A phenylalanine on a helix, with an arginine on one side and a leucine a turn away, marks the binding site on this target, a bacterial STAS domain-containing protein. The binder is a nanobody, and residues are numbered sequentially along each chain, not by an antibody scheme. All structures and binding changes here are computed predictions, not measurements.

Target sequence: MTLRIVKISDGARTVLKLSGRIQARDIEKLREQMDGLIRGTVLDLQEVTLVDVEVVRFLGLCEAAGVELAHCSPYIREWLFREQVAGEES

Starting nanobody: EVQLVESGGGLVQPGRSLTLSCAASGFTISNRYMGWYRQAPGKQRELVAAIYEGYTLYADSVKGRFTISRDNAKNSIYLQMNSLRPEDTALYYCAAISRRNRGSSHYWGQGTQVTVSS

Modelled complex:
């Protein structure tokens, strides 16, 4: 199962629809597709099946930078929260 | 108290380099979302670069020219700015991003001016 990215612009913002498994080695591809569109960019996670811990950390960075994470599963959302709390406690 | 103090700004010619520094106090920057933002006159503040756990993000306009880095021992982040252009002229802010209250809150420094002009 490999990462598939579909980029959709609706005039006001850009949506990257992600499908499948996102692995650490996919982070550079994802970064390339975002290509400076941090504000106004939405990462749609509805069809994401699995993520690596490095991907969770990267998604957290994206969200902190202003990227919206849409349809984030409860599993991924909890993992993002745990990563964020650990970092802020230091 | 969270405090962020930027330094290293100045007037430089196009094509030259500058290094910005941001010293943090009142919290430890390790495992924390940190970033550099800039605001040119009449424009909105925009993200330049962000860093967390060795992962970085860059605005398209600075990719390949700017590098964000972190030194946990000095509790500081840096922005190496190479190949500066007049379009990079702005007030540059260091930011720490807190996610405690369900959204992102930014803690800002006072800013350091970078002016790129012939």
């Amino acid at each position: 199962m490999t990462l598939r990215i579909v980029k959709i612009s609706d005039g006001a913002r850009t949506v990257l629809k992600l499908s499948g498994r996102i692995q650490a080695r996919d982070i550079e591809k994802l970064r390339e597709q975002m290509d400076g569109l941090i504000r106004g960019t939405v990462l749609d996670l509805q069809e994401v099946t699995l993520v690596d811990v490095e991907v969770v950390r990267f998604l957290g960075l994206c969200e902190a930078a202003g990227v919206e994470l849409a349809h984030c599963s409860p599993y991924i959302r909890e993992w993002l929260f745990r990563e964020q709390v650990a970092g802020e406690e230091s | 108290e969270v405090q962020l103090v930027e330094s290293g700004g100045g007037l430089v010619q196009p094509g030259r380099s500058l290094t910005l520094s941001c010293a943090a106090s009142g919290f430890t920057i390790s495992n924390r979302y940190m970033g550099w933002y800039r605001q040119a006159p009449g424009k909105q503040r925009e993200l330049v670069a962000a860093i967390y756990e060795g992962y970085t993000l860059y605005a398209d306009s600075v990719k390949g020219r700017f590098t964000i880095s972190r030194d946990n021992a000095k509790n500081s982040i840096y922005l190496q700015m190479n190949s500066l252009r007049p379009e990079d002229t702005a007030l540059y802010y260091c930011a720490a991003i807190s996610r405690r209250n369900r959204g992102s809150s930014h803690y800002w420094g006072q800013g350091t001016q970078v002016t790129v002009s012939s």

Each round mutates the incumbent, the best nanobody so far.

Binder Ser98, in CDR3, only grazes target Glu88. Does mutating Ser98 to Glu raise predicted binding?

Result: It does, and this variant becomes the incumbent. Glu98 sits near the like charge of target Glu88, which should be unfavourable, so the contacts do not explain the gain.

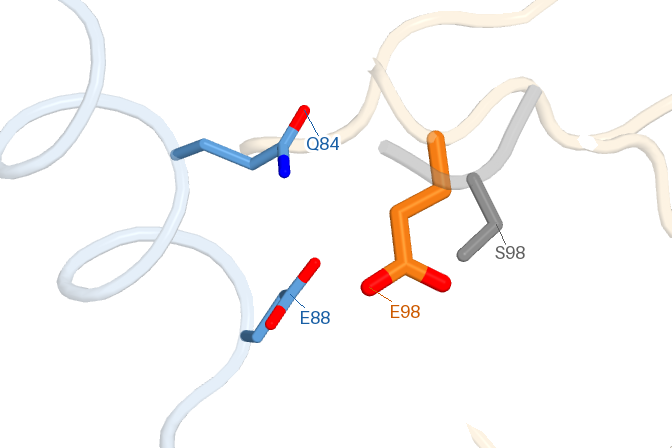
Ser98 to Glu beside target Gln84 and Glu88, with the old side chain gray, the new one orange and target residues blue. Dashes in these pictures mark polar contacts in a single prediction; only those that persist from model to model count as bonds in the text.

Binder Leu57 rests against target Phe58, Leu61 and Cys62, while binder Arg32, Ala50 and Tyr58 make only glancing contact. Is binding preserved, improved or reduced following Arg32 to Ala, Ala50 to Gly, Leu57 to Val and Tyr58 to Phe?

Result: Greatly reduced in the prediction, with no reliable bound arrangement. Shortening Leu57 may loosen hydrophobic packing, but the four effects cannot be separated.

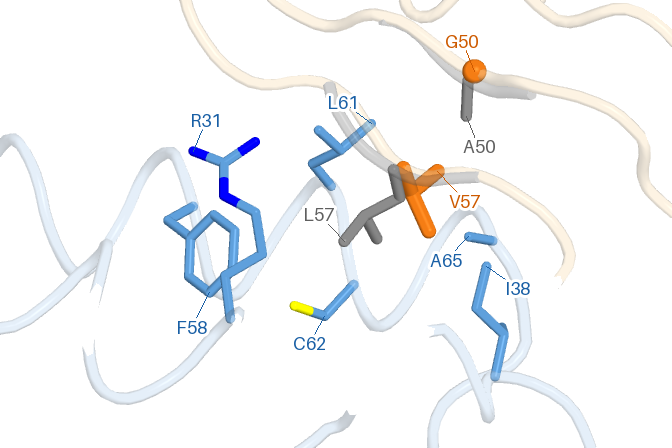
Leu57 to Val and Ala50 to Gly, overlaid on the earlier pose, near target Phe58, Leu61 and Ala65.

Binder Tyr33, in CDR1, lies over target Gly60, Leu61 and Ala64. Does Tyr33 to Leu affect how the nanobody binds?

Result: It seems to: predicted binding weakens sharply, and the nanobody cannot be placed with confidence. Glycine and alanine leave a shallow patch on a helix, which probably suits a flat ring better than a branched chain.

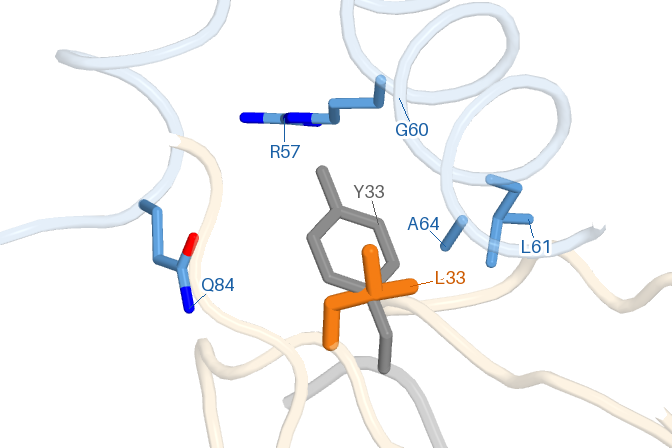
Tyr33 to Leu beside target Gly60, Leu61 and Ala64.

How would you characterise the impact on the bound state of Tyr33 to Ser, which puts a small polar group over that same patch?

Result: The modelled bound state is strongly destabilised, leaving no dependable contacts to read. Serine keeps a hydroxyl but presumably cannot cover the surface the ring does.

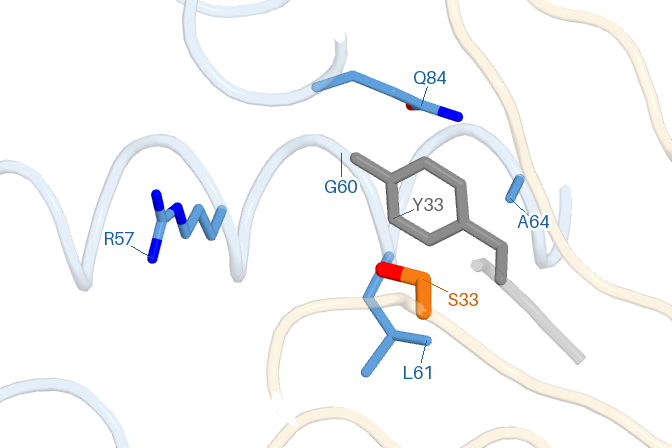
Tyr33 to Ser with target Gly60, Leu61 and Ala64.

Binder Tyr33 and Leu57 both meet target Leu61, while binder Arg32 and Tyr58 skim the site's edges. Is a variant with Arg32 to Lys, Tyr33 to Lys, Leu57 to Phe and Tyr58 to Trp worse at binding than the incumbent?

Result: Yes, it is predicted to be far worse, with no trustworthy pose. Losing the Tyr33 ring could be enough, though the bulkier CDR2 residues may also crowd the interface.

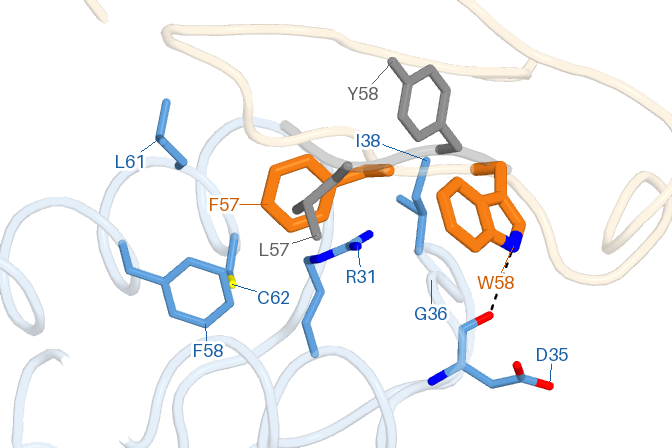
Leu57 to Phe and Tyr58 to Trp near target Ile38, Phe58 and Leu61.

Can you tell me whether binding gets worse or better with Tyr33 to Thr, at the contact with target Gly60, Leu61 and Ala64?

Result: Much worse, most likely, as the prediction settles on no convincing complex. Threonine's extra methyl group appears to make it no real advance on serine as a stand-in for the ring.

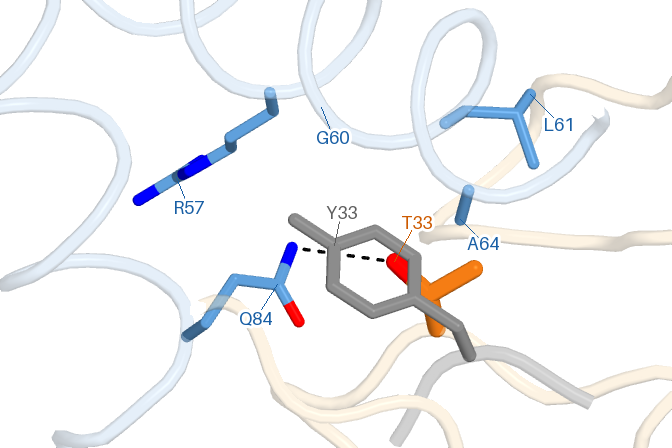
Tyr33 to Thr beside target Gly60, Leu61 and Ala64.

Binder Tyr55, in CDR2, contacts target Ile27, Glu54, Arg57 and Phe58, whereas binder Arg32, Tyr58 and Ser104 touch only lightly. Do Arg32 to Ala, Tyr55 to Phe, Tyr58 to Thr and Ser104 to Asp raise binding?

Result: They don't; predicted binding falls steeply and the pose is uncertain. Asp104 might repel target Glu63, which the serine brushes, but no single mutation can be blamed.

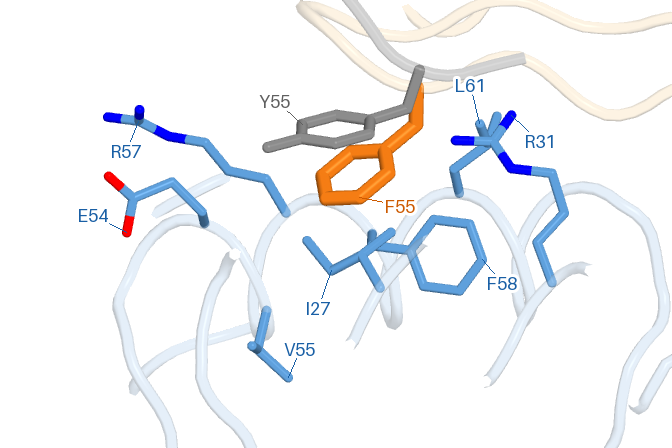
Tyr55 to Phe, overlaid on the earlier pose, among target Ile27, Glu54, Arg57 and Phe58.

Binder Arg99, in CDR3, forms a salt bridge with target Glu63 and lies along target Gly60, Ala64, Leu80 and Gln84. Binder Tyr55 covers target Phe58, binder Glu98 is near target Glu88, and binder Ser105 has no lasting contact. Is binding preserved, improved or reduced following Tyr55 to Leu, Glu98 to Gly, Arg99 to Tyr and Ser105 to Thr?

Result: Reduced, by prediction. Leu55 keeps target Arg57 and Phe58, Tyr99 merely brushes target Gln84, and Gly98 and Thr105 hold nothing steadily. The loss of the arginine's contacts is a plausible contributor.

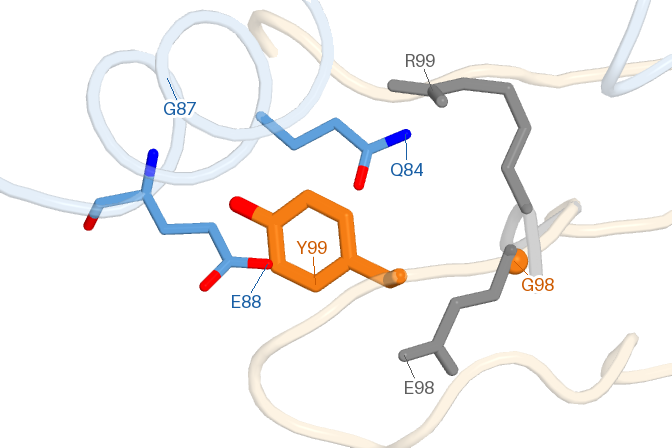
Arg99 to Tyr and Glu98 to Gly near target Gln84, Gly87 and Glu88, with the old binder overlaid on the new pose.

Does Tyr55 to Glu alone affect binding, given that the ring sits against target Ile27, Glu54, Arg57 and Phe58?

Result: It doesn't appear to in the prediction, and the incumbent stays. Glu55 still leans on target Arg57 and Phe58 and adds a salt bridge to target Arg31, which may offset the lost ring.

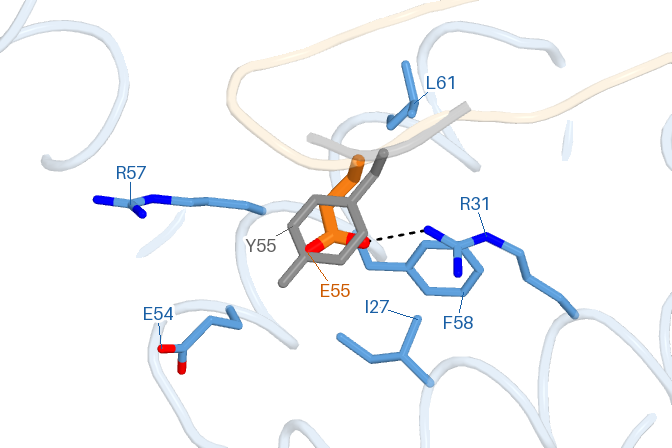
Tyr55 to Glu among target Arg31, Arg57 and Phe58.

Binder Asn31 touches target Gly87, and binder Tyr33, Tyr55 and Leu57 line the helix carrying target Phe58. What is the impact on the bound state of Asn31 to Phe, Tyr33 to Ile, Tyr55 to Met and Leu57 to Lys?

Result: The computed bound state is severely destabilised, and its geometry is unreliable. Removing the Tyr33 ring and bringing a charge to a hydrophobic patch are both possible causes.

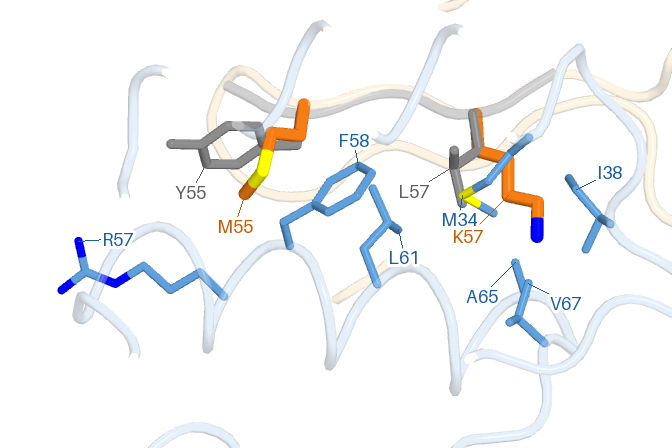
Tyr55 to Met and Leu57 to Lys, overlaid on the earlier pose, near target Arg57, Phe58 and Leu61.

Binder Arg32 just reaches target Glu88, and binder Tyr55 lies against target Arg57 and its neighbours. Is a variant with Arg32 to Leu and Tyr55 to Arg worse at binding than the incumbent?

Result: Yes, far worse as modelled, with no credible placement. Arg55 could be repelled by target Arg31 and Arg57. However, every variant lacking binder Arg32 has fared badly, so that loss may matter too.

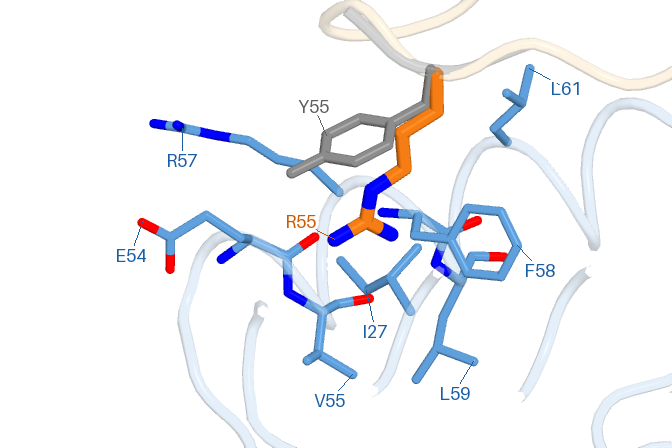
Tyr55 to Arg, overlaid on the earlier pose, near target Glu54, Arg57 and Phe58.

Does binding get worse or better with Tyr55 to Val and Glu98 to Tyr, which replace the ring on target Phe58 and the acid near target Glu88?

Result: Most likely neither, according to the prediction, so the incumbent remains. Val55 fits against target Arg57, Phe58 and Leu61, while Tyr98 finds no steady partner. Position 55 again seems able to do without a ring.

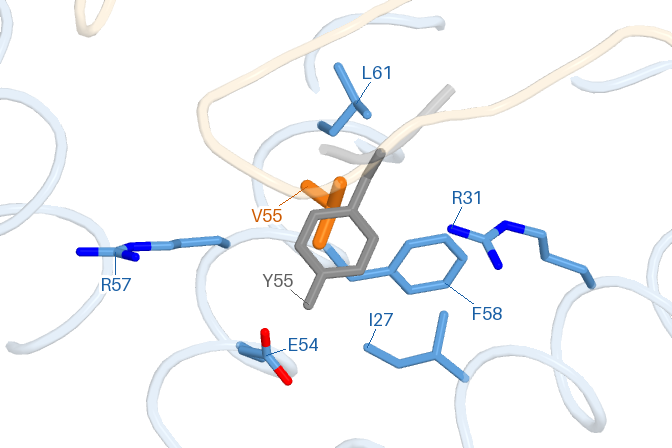
Tyr55 to Val beside target Arg57, Phe58 and Leu61.

Binder Gly54, in CDR2, has no consistent contact, and binder Glu98 still neighbours target Glu88. Do Gly54 to Lys and Glu98 to Tyr raise predicted binding?

Result: They do, and both are carried forward. Lys54 grazes target Glu54, Tyr98 skims target Gln84 and Glu88, and binder Tyr55 gains a hydrogen bond to target Glu54. Adding a positive charge and removing a negative one may suit these acidic neighbours, though neither mutation is tested alone.

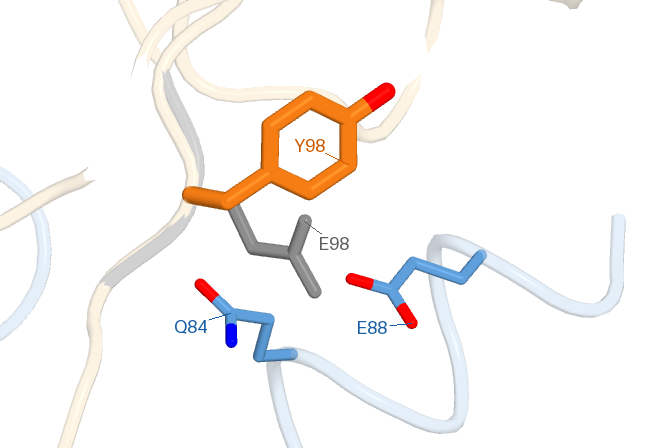
Glu98 to Tyr beside target Gln84 and Glu88.

Binder Glu53 touches target Arg57, and binder Tyr55 meets target Ile27, Glu54, Arg57 and Phe58. In CDR3, Tyr98 makes only light contact and Ser104 hydrogen-bonds to the backbone of target Ala64. Is binding preserved, improved or reduced following Glu53 to Leu, Tyr55 to Leu, Tyr98 to Val and Ser104 to Asn?

Result: Improved in the prediction, giving a new incumbent. Both leucines lie against target Arg57, Leu55 also meets target Phe58, and Val98 stays peripheral. Asn104 hydrogen-bonds to the backbone of target Glu63 and Ala64, and binder Arg32 now bonds to that of target Glu88. These bonds and the nonpolar packing along the target arginine may share the credit.

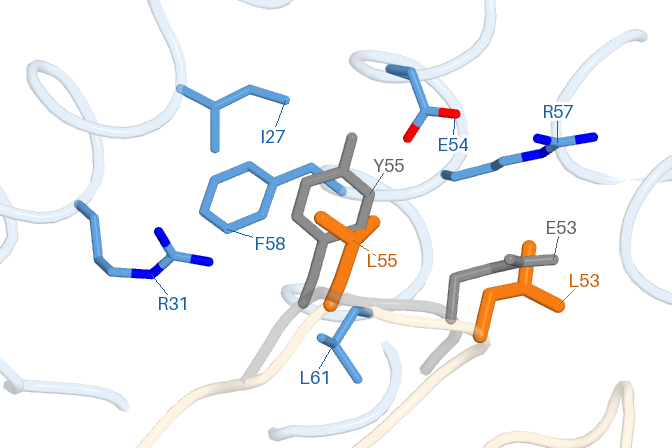
Tyr55 to Leu and Glu53 to Leu near target Glu54, Arg57 and Phe58.

Binder Leu55 rests on target Arg57 and Phe58, while binder Arg99 pairs with target Glu63 and hydrogen-bonds to the backbone of target Leu80. Do Leu55 to Phe and Arg99 to Val affect binding?

Result: They don't appear to; predicted binding is level, and neither is kept. Val99 loses both interactions but still touches target Glu63 and Ala64. Phe55 extends to target Ile27 and Glu54, and binder Lys54 gains a salt bridge with the latter, so gains may balance losses.

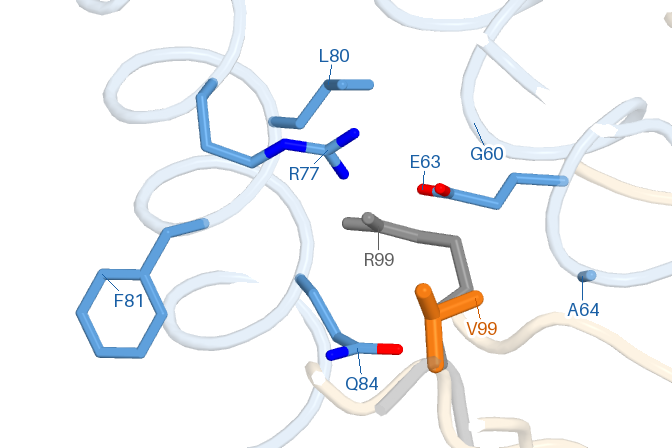
Arg99 to Val among target Glu63, Ala64, Leu80 and Gln84.

In this incumbent, Tyr33 covers target Gly60, Leu61, Ala64 and Gln84. How would you characterise the impact of Tyr33 to Ile on the bound state?

Result: It is predicted to be greatly destabilised. Ile33 keeps target Leu61 and Ala64 but loses Gly60 and Gln84, and framework Leu47 on the binder parts from target Ile38. Hydrophobicity apparently cannot replace the ring's shape and reach.

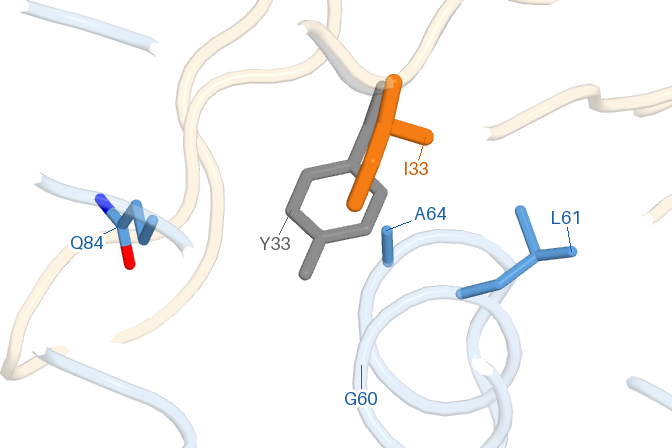
Tyr33 to Ile with target Gly60, Leu61, Ala64 and Gln84.

Binder Leu55 contacts target Arg57 and Phe58, and binder Ala59, also in CDR2, brushes target Gly36. Is a variant with Leu55 to Val and Ala59 to Asn worse at binding than the incumbent?

Result: Yes, it is expected to be worse. Val55 trades target Arg57 for Leu61, and Asn59 grazes target Ile38. Valine is tolerated at 55 in an earlier pairing, so the cost may lie with Asn59 or the changed surroundings.

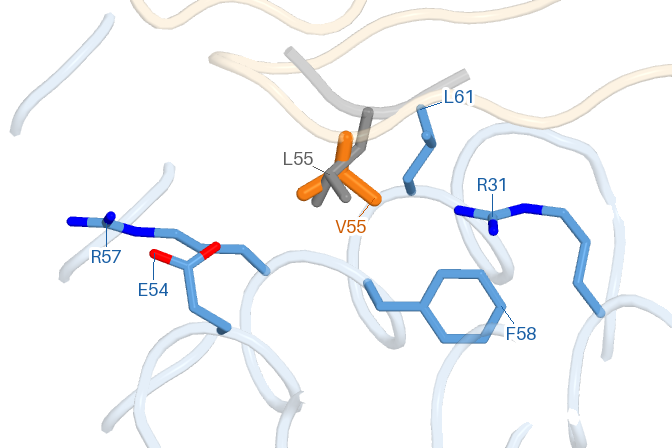
Leu55 to Val beside target Arg57, Phe58 and Leu61.

Can you tell me whether binding gets worse or better with Tyr33 to Leu in the present incumbent, where the ring touches target Gly60, Leu61, Ala64 and Gln84?

Result: Far worse, most likely. This time the prediction yields a pose, in which Leu33 holds only target Leu61 and Ala64. Binder Arg32 and Tyr52 lose their hydrogen bonds to target Glu88 and Glu83 respectively, suggesting that the ring helps seat its neighbours.

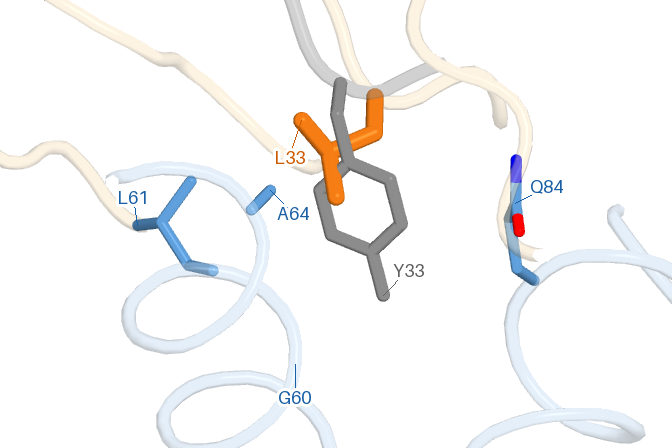
Tyr33 to Leu with target Gly60, Leu61, Ala64 and Gln84.

Binder Leu53 touches target Arg57, binder Lys54 has no steady contact, and binder Arg99 and Asn104 both engage target Glu63 and Ala64. Do Leu53 to Glu, Lys54 to Gly, Arg99 to Leu and Asn104 to Ser raise binding?

Result: They don't; they lower it in the prediction. Glu53 and Gly54 make no lasting contact, Leu99 keeps much of the packing without the salt bridge, and Ser104 only skims target Ala64. Several lost interactions probably add up.

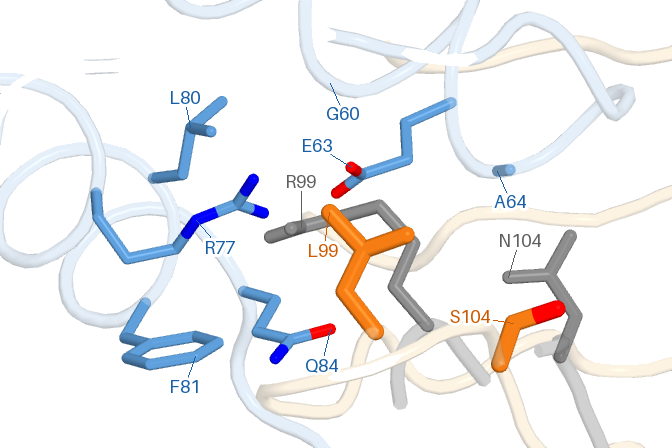
Arg99 to Leu and Asn104 to Ser near target Gly60, Glu63, Ala64 and Gln84.

The best design overall differs from the start by Glu53 to Leu, Gly54 to Lys, Tyr55 to Leu, Ser98 to Val and Ser104 to Asn. It is predicted to bind far better than the start, with a confidently modelled interface.

Its sequence: EVQLVESGGGLVQPGRSLTLSCAASGFTISNRYMGWYRQAPGKQRELVAAIYLKLTLYADSVKGRFTISRDNAKNSIYLQMNSLRPEDTALYYCAAIVRRNRGNSHYWGQGTQVTVSS

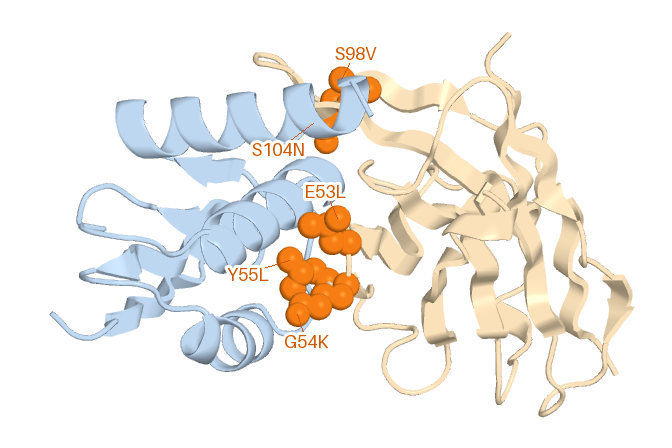
The whole final complex, with the target pale blue, the binder pale orange and side chains that differ from the start as orange spheres.

What, then, does this target want from a binder? The predictions favour covering the helix from target Arg57 to Ala64. The clearest preference is for tyrosine at binder position 33, over target Gly60, Leu61 and Ala64, where leucine, isoleucine, serine and threonine each cost a great deal. Binder Tyr52, Leu57 and Ile97 extend that nonpolar cover, though none is tested alone. Binder position 55, on target Arg57 and Phe58, is more permissive: tyrosine, glutamate, leucine, phenylalanine and valine each appear in a variant that holds its own.

Around this core, the predictions favour binder Leu53, Lys54 and Asn104, the last bonding to the target's backbone, although all arrive alongside other mutations. Binder Arg99 supplies long-reaching packing and a salt bridge to target Glu63, yet valine there is comparable when paired with Phe55. The predictions argue most firmly against removing the Tyr33 ring. More tentatively, since the evidence comes from combined mutations, they argue against replacing binder Arg32, Leu57 or Tyr58, or putting arginine at 55 or aspartate at 104.